The target is the FAD assembly factor SdhE from Alphaproteobacteria, and the binder is an antibody Fv with a heavy chain (H:) and a light chain (L:), each numbered sequentially from 1.

Target sequence: MSFNSLKKTIKYRVSYSGTKETDILYKRYFINQLDKFNQKDLEDIESLLNQFSDNEIYNFLTSKVIIPLEFKRIFNKILNEK

Starting design: VH: EVKLVESGGGLVKPGGSLKLSCAASGFTSSSSASSWVRQTPEKRLEWVATIFIQSGSIYSLDSVKGRFTFFRDNARNTLYLQMSSLRSEDTAMYFCSRFVFGEPTSYWGQGTLVTVSS VL: DVLMTQTPLSLPVGLGDQASISCRSSQSSSSKSLSDLLEWYLQKPGQSPKLLIYKASNRLSGVPDRFSGSGSGTDFTLKISRVEAEDLGVYYCFQFGDDDDTFGGGTKLEIK

Folding the sequences together gives this model.
């Protein structure tokens, strides 16, 4: 999947979370940071979004559930808003 | 409060040109996508193009590539559609719409009519 | 190029009846997560299209719970459990593709 197609997929996928609370976090952590991510980062984010529900991702982003080891790198980058 | 207004439609002969505008007001975020959607006289809806407002990335319907050029002016919150080499099948009501990322809704203008006939 | 086939093209119903509208895409998309963001719109005469359902099954705020969407991949359904007069108009599905986006051909919901 091309760099631009990955960005399109992620932008639209995270824009429809179904709750206001999740939409706020998705805007903060994915949408607002999307231009910082390289191809590998976008592939990892897409994999994350395909594997977990919006509720599960919400629980990861709010530290209610321990982040799976295979996603630790991309979550560290997502949560570090530099 | 949020509002999209299309303008610039009219009657034009085949092969002619027209420039459409979509003026946006009340939007506070550039994390959004705007689309041009046209409705034919048969009432079919056809997506024409989408512009990501922040990056300026554009993707469009193959049949309009090379004939339609899409611009944004973020300072004026206005999108433009420059149409050239117009054909009778381009006759439609042209809408602009906007989707603000992180908001489960979309905003639509009232449309502007383009008629291509001899 | 994605072809979205809506059925039926015209759906006459009685007030209070259930209505079911089908949308099928020809696309075998590499981007199933994008394809599953399917939207349903209602357009009343003289108006712009209005979003009803996003992400295949999520109702927009203010849309009555008699509307329900379902499906994934290439096959999607909109159901209206008890049709009211305000529900009449033309329904369109809309699917995101890899390089283009596509509306269905429309279904006119009308009183029989």
């Amino acid at each position: 999947m091309s760099f631009n197609s990955l960005k399109k997929t992620i932008k639209y996928r995270v824009s429809y979370s179904g709750t206001k609370e999740t939409d706020i976090l998705y805007k903060r952590y994915f949408i607002n940071q999307l231009d910082k991510f390289n191809q590998k980062d976008l592939e990892d984010i897409e994999s994350l979004l395909n594997q977990f529900s919006d509720n599960e991702i919400y629980n990861f982003l709010t530290s209610k559930v321990i982040i799976p080891l295979e996603f630790k790198r991309i979550f560290n980058k997502i949560l570090n808003e530099k | 409060e949020v509002k999209l207004v299309e303008s610039g439609g009219g009657l034009v002969k085949p092969g002619g040109s027209l420039k459409l505008s979509c003026a946006a007001s009340g939007f506070t975020s550039s994390s959004s996508a705007s689309s041009w959607v046209r409705q034919t006289p048969e009432k079919r809806l056809e997506w024409v193009a989408t512009i990501f407002i922040q990056s300026g990335s554009i993707y469009s319907l193959d049949s309009v590539k090379g004939r339609f050029t899409f611009f944004r002016d973020n300072a004026r919150n206005t999108l433009y559609l420059q149409m050239s080499s117009l054909r009778s099948e381009d006759t439609a009501m042209y809408f602009c719409s906007r989707f603000v990322f992180g908001e489960p809704t979309s905003y639509w203008g009232q449309g502007t009519l383009v008629t291509v006939s001899s | 190029d994605v072809l979205m086939t809506q059925t039926p093209l015209s759906l006459p119903v009685g007030l209070g009846d259930q209505a079911s509208i089908s949308c099928r895409s020809s696309q075998s998309s590499s981007s199933k997560s994008l394809s599953d963001l399917l939207e349903w719109y209602l357009q009343k005469p003289g108006q712009s299209p209005k979003l009803l359902i996003y992400k295949a099954s999520n109702r927009l705020s203010g849309v009555p719970d008699r509307f329900s969407g379902s499906g994934s991949g290439t096959d999607f359904t909109l159901k209206i459990s008890r049709v009211e007069a305000e529900d009449l108009g033309v329904y369109y599905c809309f699917q995101f593709g890899d390089d283009d986006d596509t509306f269905g051909g429309g279904t006119k919901l009308e009183i029989k």

All structures here are modelled, and every effect on binding comes from a computed interface score, not from an experiment.

## H:F52T/L:S30A

What happens when H:F52 in CDR-H2 becomes threonine and L:S30 in CDR-L1 becomes alanine?

The mutant is predicted to bind much worse, so the parent stays. In the parent, H:F52 lies against the target's K8, K11 and Y12, while L:S30 only grazes M1. The mutant has no reliable modelled placement, so its new contacts can't be read. Threonine is smaller and not aromatic, so lost ring contact is a likely factor, though the two edits can't be separated.

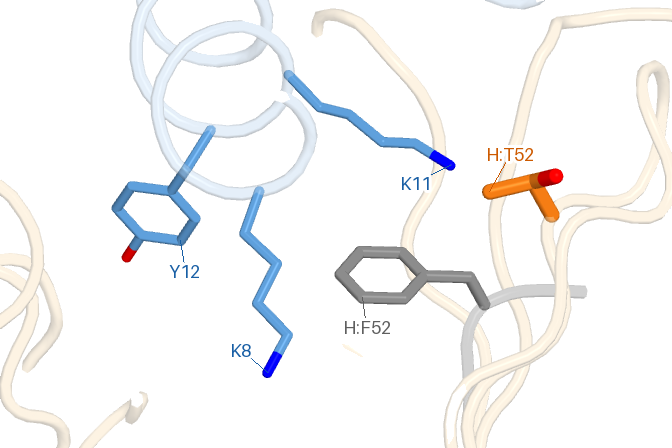
Close-up of H:F52T, with the old side chain in gray, the new one in orange and the target's K8, K11 and Y12 in blue. Throughout, dashed lines are the polar contacts of just the one model drawn; a bond that most other predictions lack is treated as absent in the text.

## H:G102S/L:Y54E

Can H:G102 in CDR-H3 take a serine while L:Y54, a framework residue beside CDR-L2, takes a glutamate?

Predicted binding is far weaker, and neither edit is kept. L:Y54 rests on the target's Y16 in the parent; H:G102 comes only marginally near S15, D23 and I31. The model can't place this mutant with confidence. Glutamate replaces an aromatic ring with a charge, which probably suits Y16 poorly, but the serine may contribute too.

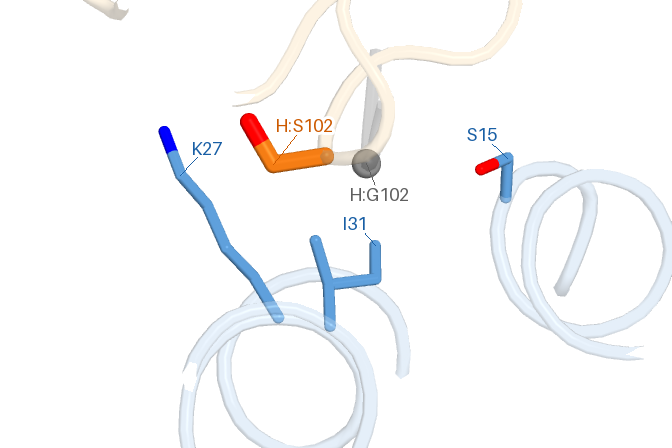
Close-up of H:G102S laid onto the parent's pose, with the target's S15, K27 and I31.

## H:F99L/L:S33I

What if H:F99 in CDR-H3 is trimmed to leucine and L:S33 in CDR-L1 is enlarged to isoleucine?

The modelled interaction gets stronger, and both edits carry forward into a new parent. H:L99 keeps the contacts with the target's S15 and Y16 but gives up Y12. L:I33 now packs against T9, R13, E46, L49 and N50, where serine made only slight contact. New hydrogen bonds also link H:S32 to S15, H:T50 to Y12 and H:S55 to K11. Isoleucine's larger nonpolar surface plausibly helps, though no trial tests it alone.

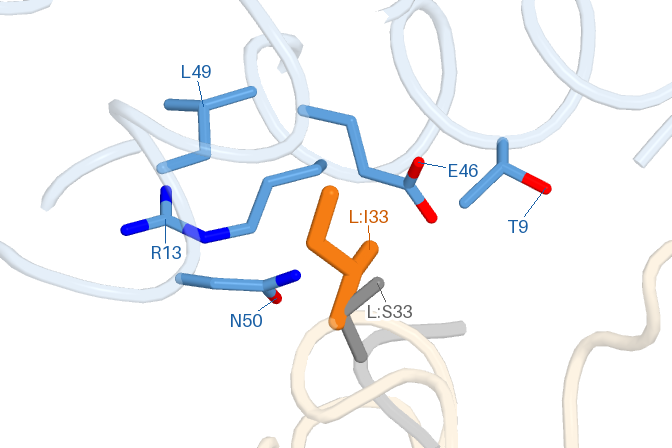
Close-up of L:S33I, with the target's T9, R13, E46, L49 and N50.

## H:F101S/L:K32P

Does the interface tolerate serine at H:F101 in CDR-H3 together with proline at L:K32 in CDR-L1?

This pair is expected to hurt binding badly, and the parent is unchanged. H:F101 covers the target's S15, K27 and I31, and L:K32 touches N50. What replaces those contacts is unknown, because the mutant's pose is not trustworthy. Serine offers little nonpolar surface for I31, a probable part of the loss; the proline's share is unresolved.

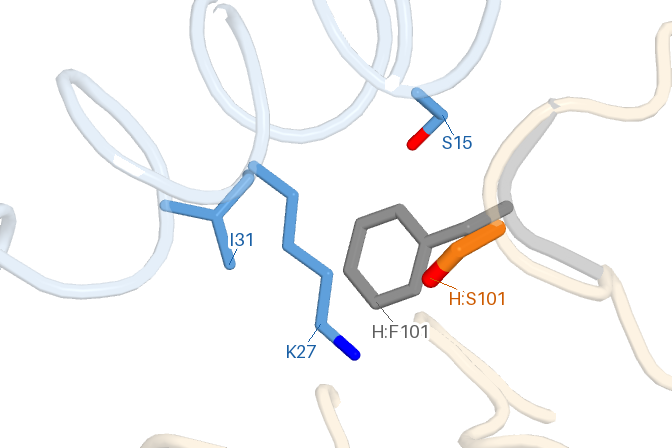
Close-up of H:F101S laid onto the parent's pose, with the target's S15, K27 and I31.

## H:Y59S/L:S31V

How does the design respond when H:Y59 in CDR-H2 becomes serine and L:S31 in CDR-L1 becomes valine?

It is predicted to bind much worse, so both edits are dropped. The parent's H:Y59 hydrogen-bonds to the backbone of the target's N4 and packs against N4 and K8. L:S31 touches M1 and hydrogen-bonds to E46. The mutant's own contacts can't be modelled reliably. Serine lacks tyrosine's broad ring, which may matter here, while valine's side chain can't hydrogen-bond to E46.

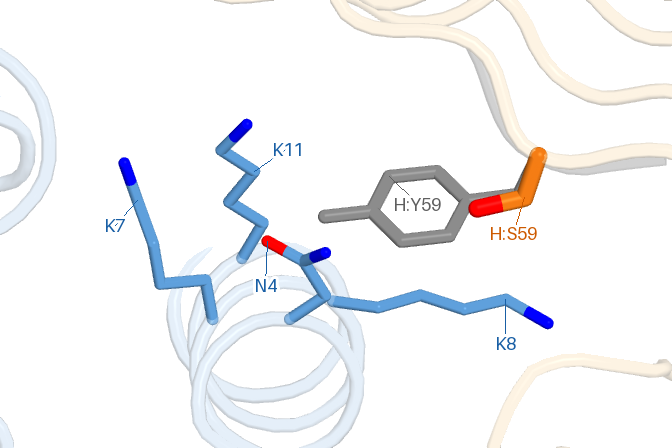
Close-up of H:Y59S laid onto the parent's pose, with the target's N4, K7, K8 and K11.

## H:Y59L/H:F101I

Could nonpolar but non-aromatic side chains serve instead, with leucine at H:Y59 and isoleucine at H:F101?

Predicted binding is weaker, and the parent holds. H:L59 still packs on the target's K8 but loses both its packing on N4 and the hydrogen bond to that residue's backbone. H:I101 keeps K27 and I31 but loses S15. Elsewhere, backbone hydrogen bonds from L:D98 to S5 and from L:D99 to K8 disappear. The aromatic rings probably fill these sites better, though the trial can't say which one matters more.

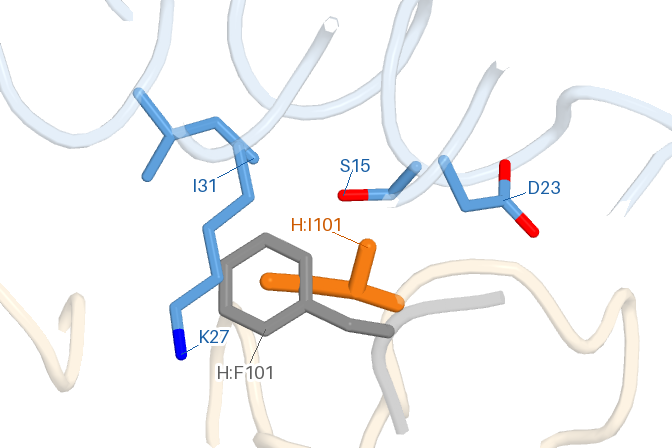
Close-up of H:F101I, with the target's S15, D23, K27 and I31.

## H:S32G/L:Y54S

What follows from removing the side chain of H:S32 in CDR-H1 while changing L:Y54 to serine?

The mutant is expected to bind far worse, and nothing carries forward. The parent has a hydrogen bond from H:S32 to the target's S15 and packing of L:Y54 on Y16. No dependable pose shows what remains of either. Glycine has no side chain to hydrogen-bond, and serine has no ring to set against Y16; either loss could contribute.

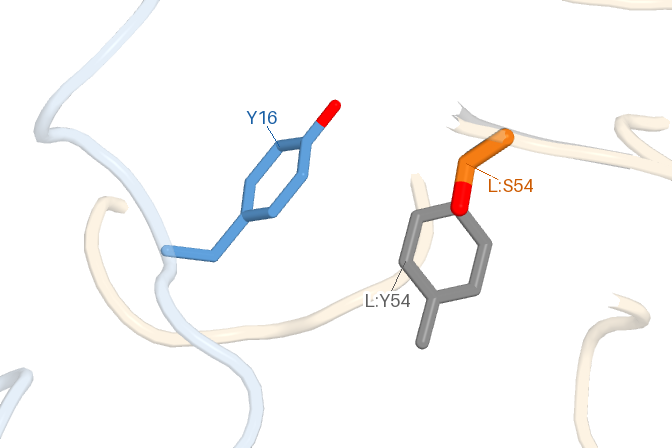
Close-up of L:Y54S laid onto the parent's pose, with the target's Y16.

## H:Q54E/H:S55D

Do two neighboring acids in CDR-H2, glutamate at H:54 and aspartate at H:55, suit this surface?

They are predicted to improve binding, and both join the parent. H:D55 forms a salt bridge with the target's K11, replacing the serine's hydrogen bond. H:E54 packs on I31 but no longer hydrogen-bonds to N32. H:L99 regains Y12 and H:F101 reaches D23, while L:D101 loses a hydrogen bond to Y12. Negative charge near K11 is the likeliest benefit, but the edits are tested only as a pair.

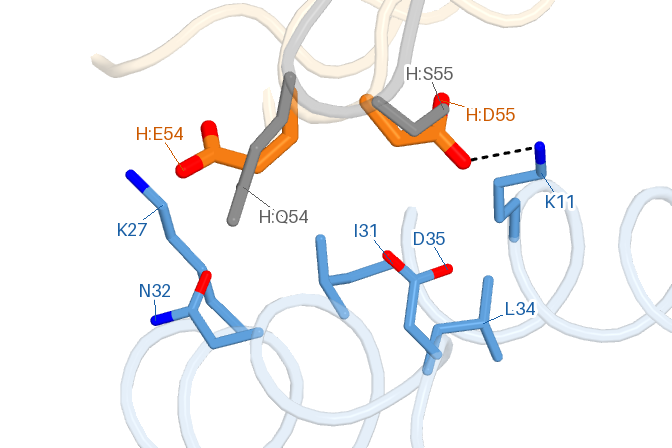
Close-up of H:Q54E and H:S55D, with the target's K11, K27, I31, N32, L34 and D35.

## H:E54H/L:L37W

What if the new H:E54 becomes histidine and L:L37 in CDR-L1 becomes tryptophan?

The modelled interaction gets much weaker, so the parent keeps its glutamate and leucine. The pose shifts: H:H54 only skims the target's I31 and N32, and the hydrogen bond from H:S32 to S15 is lost. L:W37 still packs on Y12 and Y16, as leucine does. Losing glutamate's negative charge may hurt, but the contacts don't show how much the tryptophan contributes.

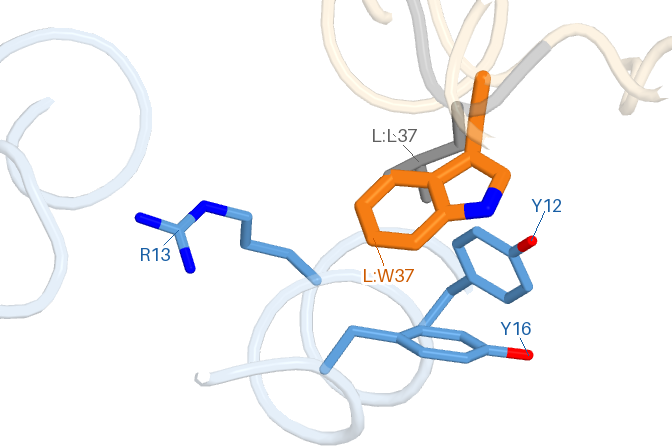
Close-up of L:L37W, with the target's Y12, R13 and Y16.

## H:F52V/L:F96V

Can valine stand in for two phenylalanines, H:F52 in CDR-H2 and L:F96 in CDR-L3?

Binding is predicted to be far worse, and both phenylalanines remain. H:F52 packs on the target's K11 and Y12, whereas H:V52 has only a faint contact with K11. L:V96 still packs on Y12. The hydrogen bond from H:S32 to S15 also goes. Valine's smaller, non-aromatic side chain probably covers too little at H:52; the effect at L:96 is less clear.

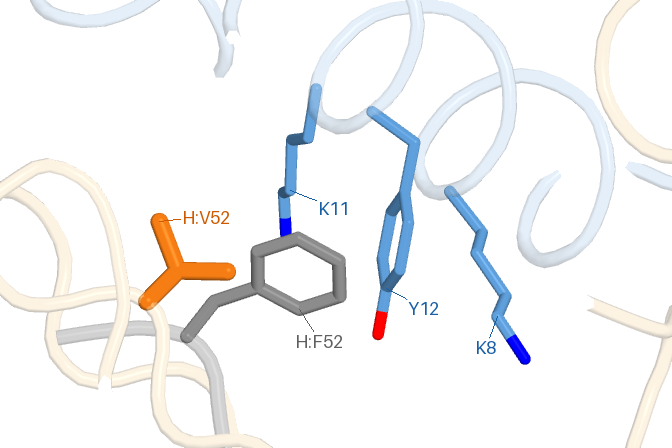
Close-up of H:F52V, with the target's K8, K11 and Y12.

## L:L34Y/L:L37M

Would tyrosine at L:L34 and methionine at L:L37, both in CDR-L1, make better use of the target's surface?

The pair is expected to weaken binding, so the leucines stay. Yet L:Y34 gains hydrogen bonds to the target's T9, including its backbone, while losing packing on Y12. L:M37 keeps Y12 and Y16 and adds R13. H:F101 loses D23. These contacts don't adequately explain the decline: a longer list of interactions is not always a better interface.

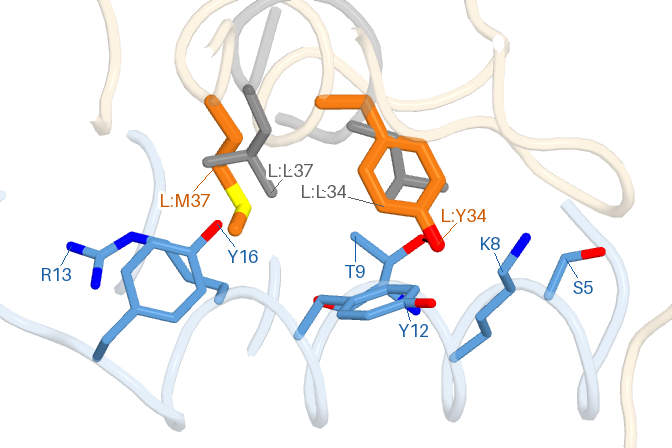
Close-up of L:L34Y and L:L37M, with the target's S5, K8, T9, Y12, R13 and Y16.

## H:A33F/H:P104I

What do larger nonpolar side chains do at H:A33 in CDR-H1 and H:P104 in CDR-H3?

The mutant is predicted to bind better, and it becomes the parent with both edits. H:A33 has no steady contact, but H:F33 packs on the target's Y12, S15 and Y16. H:I104 retains Y16 and adds G18. H:E54 now hydrogen-bonds to N32, while H:Y59 exchanges the N4 backbone for K11. Added nonpolar surface is a reasonable explanation, shared between the two edits.

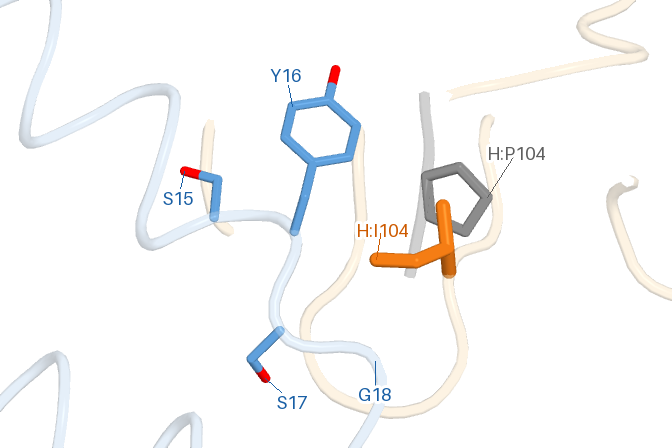
Close-up of H:P104I, with the old binder laid onto the new pose and the target's S15, Y16, S17 and G18.

## H:E54Q/H:D55S

Are the two acids in CDR-H2 still useful in this parent, or can they return to glutamine and serine?

Reverting them makes predicted binding much weaker, so the acids stay. H:Q54 keeps its hydrogen bond to the target's N32 and still packs on I31. H:S55, however, loses the salt bridge and hardly meets K11. The missing negative charge is the likely cause, in line with the earlier gain, although the positions again change together.

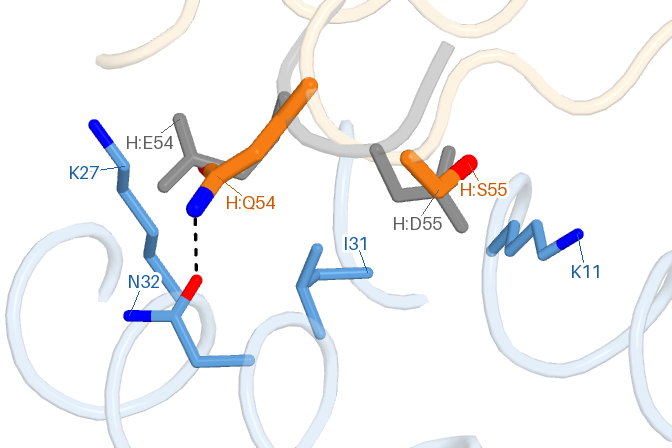
Close-up of H:E54Q and H:D55S, with the target's K11, K27, I31 and N32.

## H:F33W/H:T50M

Is there room for tryptophan at H:F33 and methionine at H:T50, in CDR-H1 and CDR-H2?

The pair is expected to hurt binding severely, and the parent stands. H:W33 packs on the target's K11 and Y12 and hydrogen-bonds to S15, but leaves Y16. H:M50 still packs on Y12 without threonine's hydrogen bond. H:E54 gains a salt bridge with K27, which evidently doesn't rescue the score. Tryptophan's extra size may disturb the fit, but methionine's effect is not isolated.

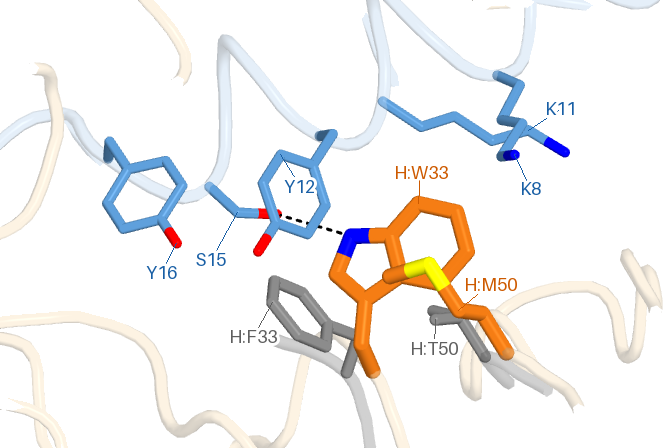
Close-up of H:F33W and H:T50M, with the target's K8, K11, Y12, S15 and Y16.

## H:G102E/L:D98S

What changes with glutamate at H:G102 in CDR-H3 and serine at L:D98 in CDR-L3?

Predicted binding drops sharply, and neither edit survives. H:G102 loses its backbone hydrogen bond to the target's D23, and H:F33 loses S15 and Y16. L:S98 keeps its backbone hydrogen bond to S5 and adds packing on M1. A side chain at H:102 may disrupt the close approach that glycine allows, though the serine can't be cleared.

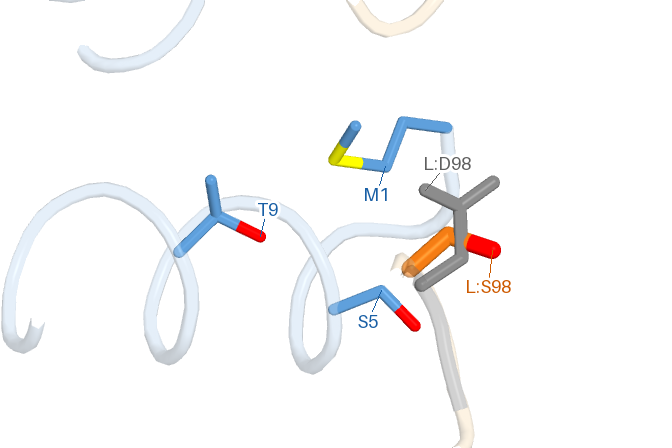
Close-up of L:D98S, with the target's M1, S5 and T9.

## H:F33Q/L:K55I

Can H:F33 become polar, as glutamine, while L:K55 in CDR-L2 becomes nonpolar, as isoleucine?

The mutant is predicted to bind far worse, so both residues are retained. H:Q33 touches the target's Y12 but no longer S15 or Y16. L:I55 still packs on Y16 but loses the salt bridge with D54. Isoleucine has no charge to pair with that aspartate, and glutamine is a poorer nonpolar partner; both probably matter.

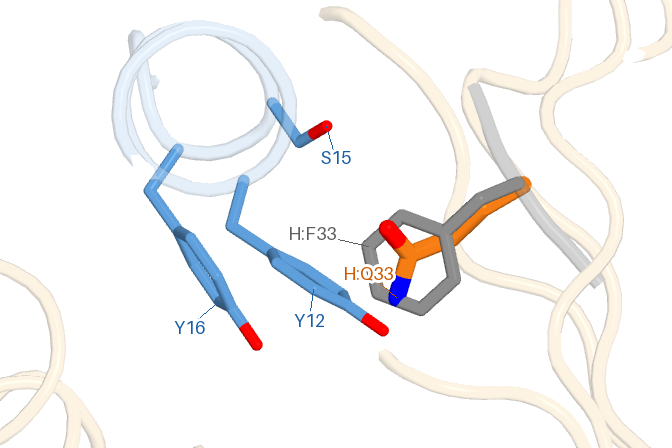
Close-up of H:F33Q, with the target's Y12, S15 and Y16.

## H:F52K/L:D101Q

How does the parent fare with lysine at H:F52 and glutamine at L:D101 in CDR-L3?

The modelled interaction becomes much weaker, and the parent remains as it was. It has H:F52 against the target's K11 and Y12, and L:D101 in a salt bridge with K8. The mutant's placement is too uncertain to interpret. Lysine brings positive charge toward lysines, while glutamine removes a negative one, so poorer charge matching is a likely contributor.

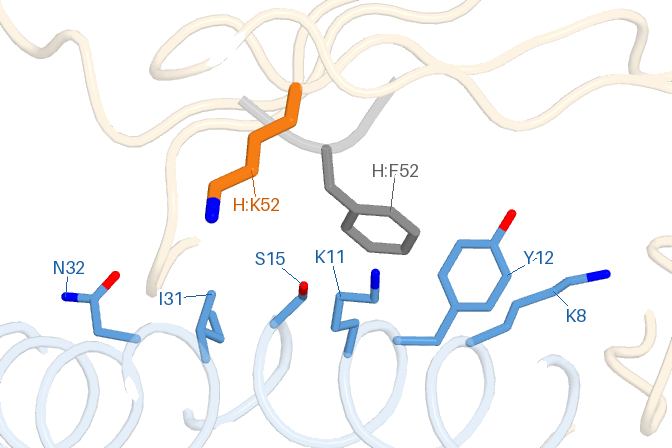
Close-up of H:F52K laid onto the parent's pose, with the target's K8, K11, Y12, S15, I31 and N32.

## The design that remains

Which design is best overall? It is the last parent, carrying H:A33F, H:Q54E, H:S55D, H:F99L, H:P104I and L:S33I, and it is predicted to bind far better than the start.

Final design: VH: EVKLVESGGGLVKPGGSLKLSCAASGFTSSSSFSSWVRQTPEKRLEWVATIFIEDGSIYSLDSVKGRFTFFRDNARNTLYLQMSSLRSEDTAMYFCSRLVFGEITSYWGQGTLVTVSS VL: DVLMTQTPLSLPVGLGDQASISCRSSQSSSSKILSDLLEWYLQKPGQSPKLLIYKASNRLSGVPDRFSGSGSGTDFTLKISRVEAEDLGVYYCFQFGDDDDTFGGGTKLEIK

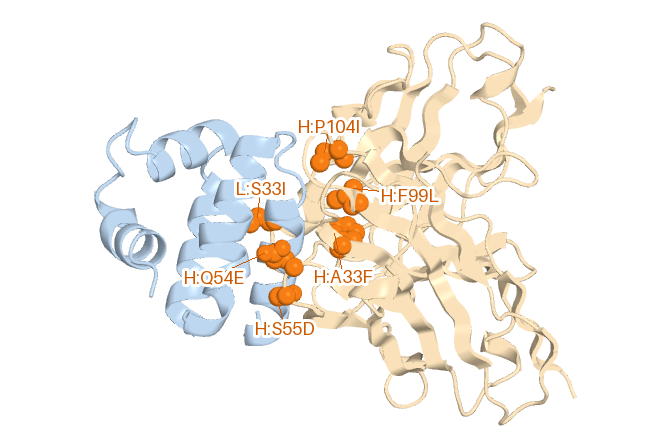
The whole final complex, with the target in pale blue, the binder in pale orange and the side chains that differ from the start as orange spheres.

## What this target wants from a binder

Which positions carry the interface, and what do they need? The predictions favor aromatic side chains at H:F52 and H:F33 around the target's K11, Y12 and Y16, with H:Y59, H:F101 and L:Y54 alongside. Every replacement tried at these positions scores worse, always with a second edit present. Isoleucine at L:33 and H:104 and leucine at H:99 belong to favorable pairs.

Where does charge help? Acids suit the lysine-rich face: H:D55 pairs with K11 and L:D101 with K8, and H:E54 is favored beside H:D55. L:K55 suits D54. Small polar residues also have a place, since H:S32 and H:T50 hydrogen-bond to S15 and Y12.

What is best avoided? The predictions disfavor shrinking the central aromatics, putting lysine at H:52, neutralizing the acids or adding a side chain at H:G102. They also favor keeping L:L34 and L:L37, though the contacts don't say why. Since every trial changes two residues, each of these lessons is a lead for single-edit tests.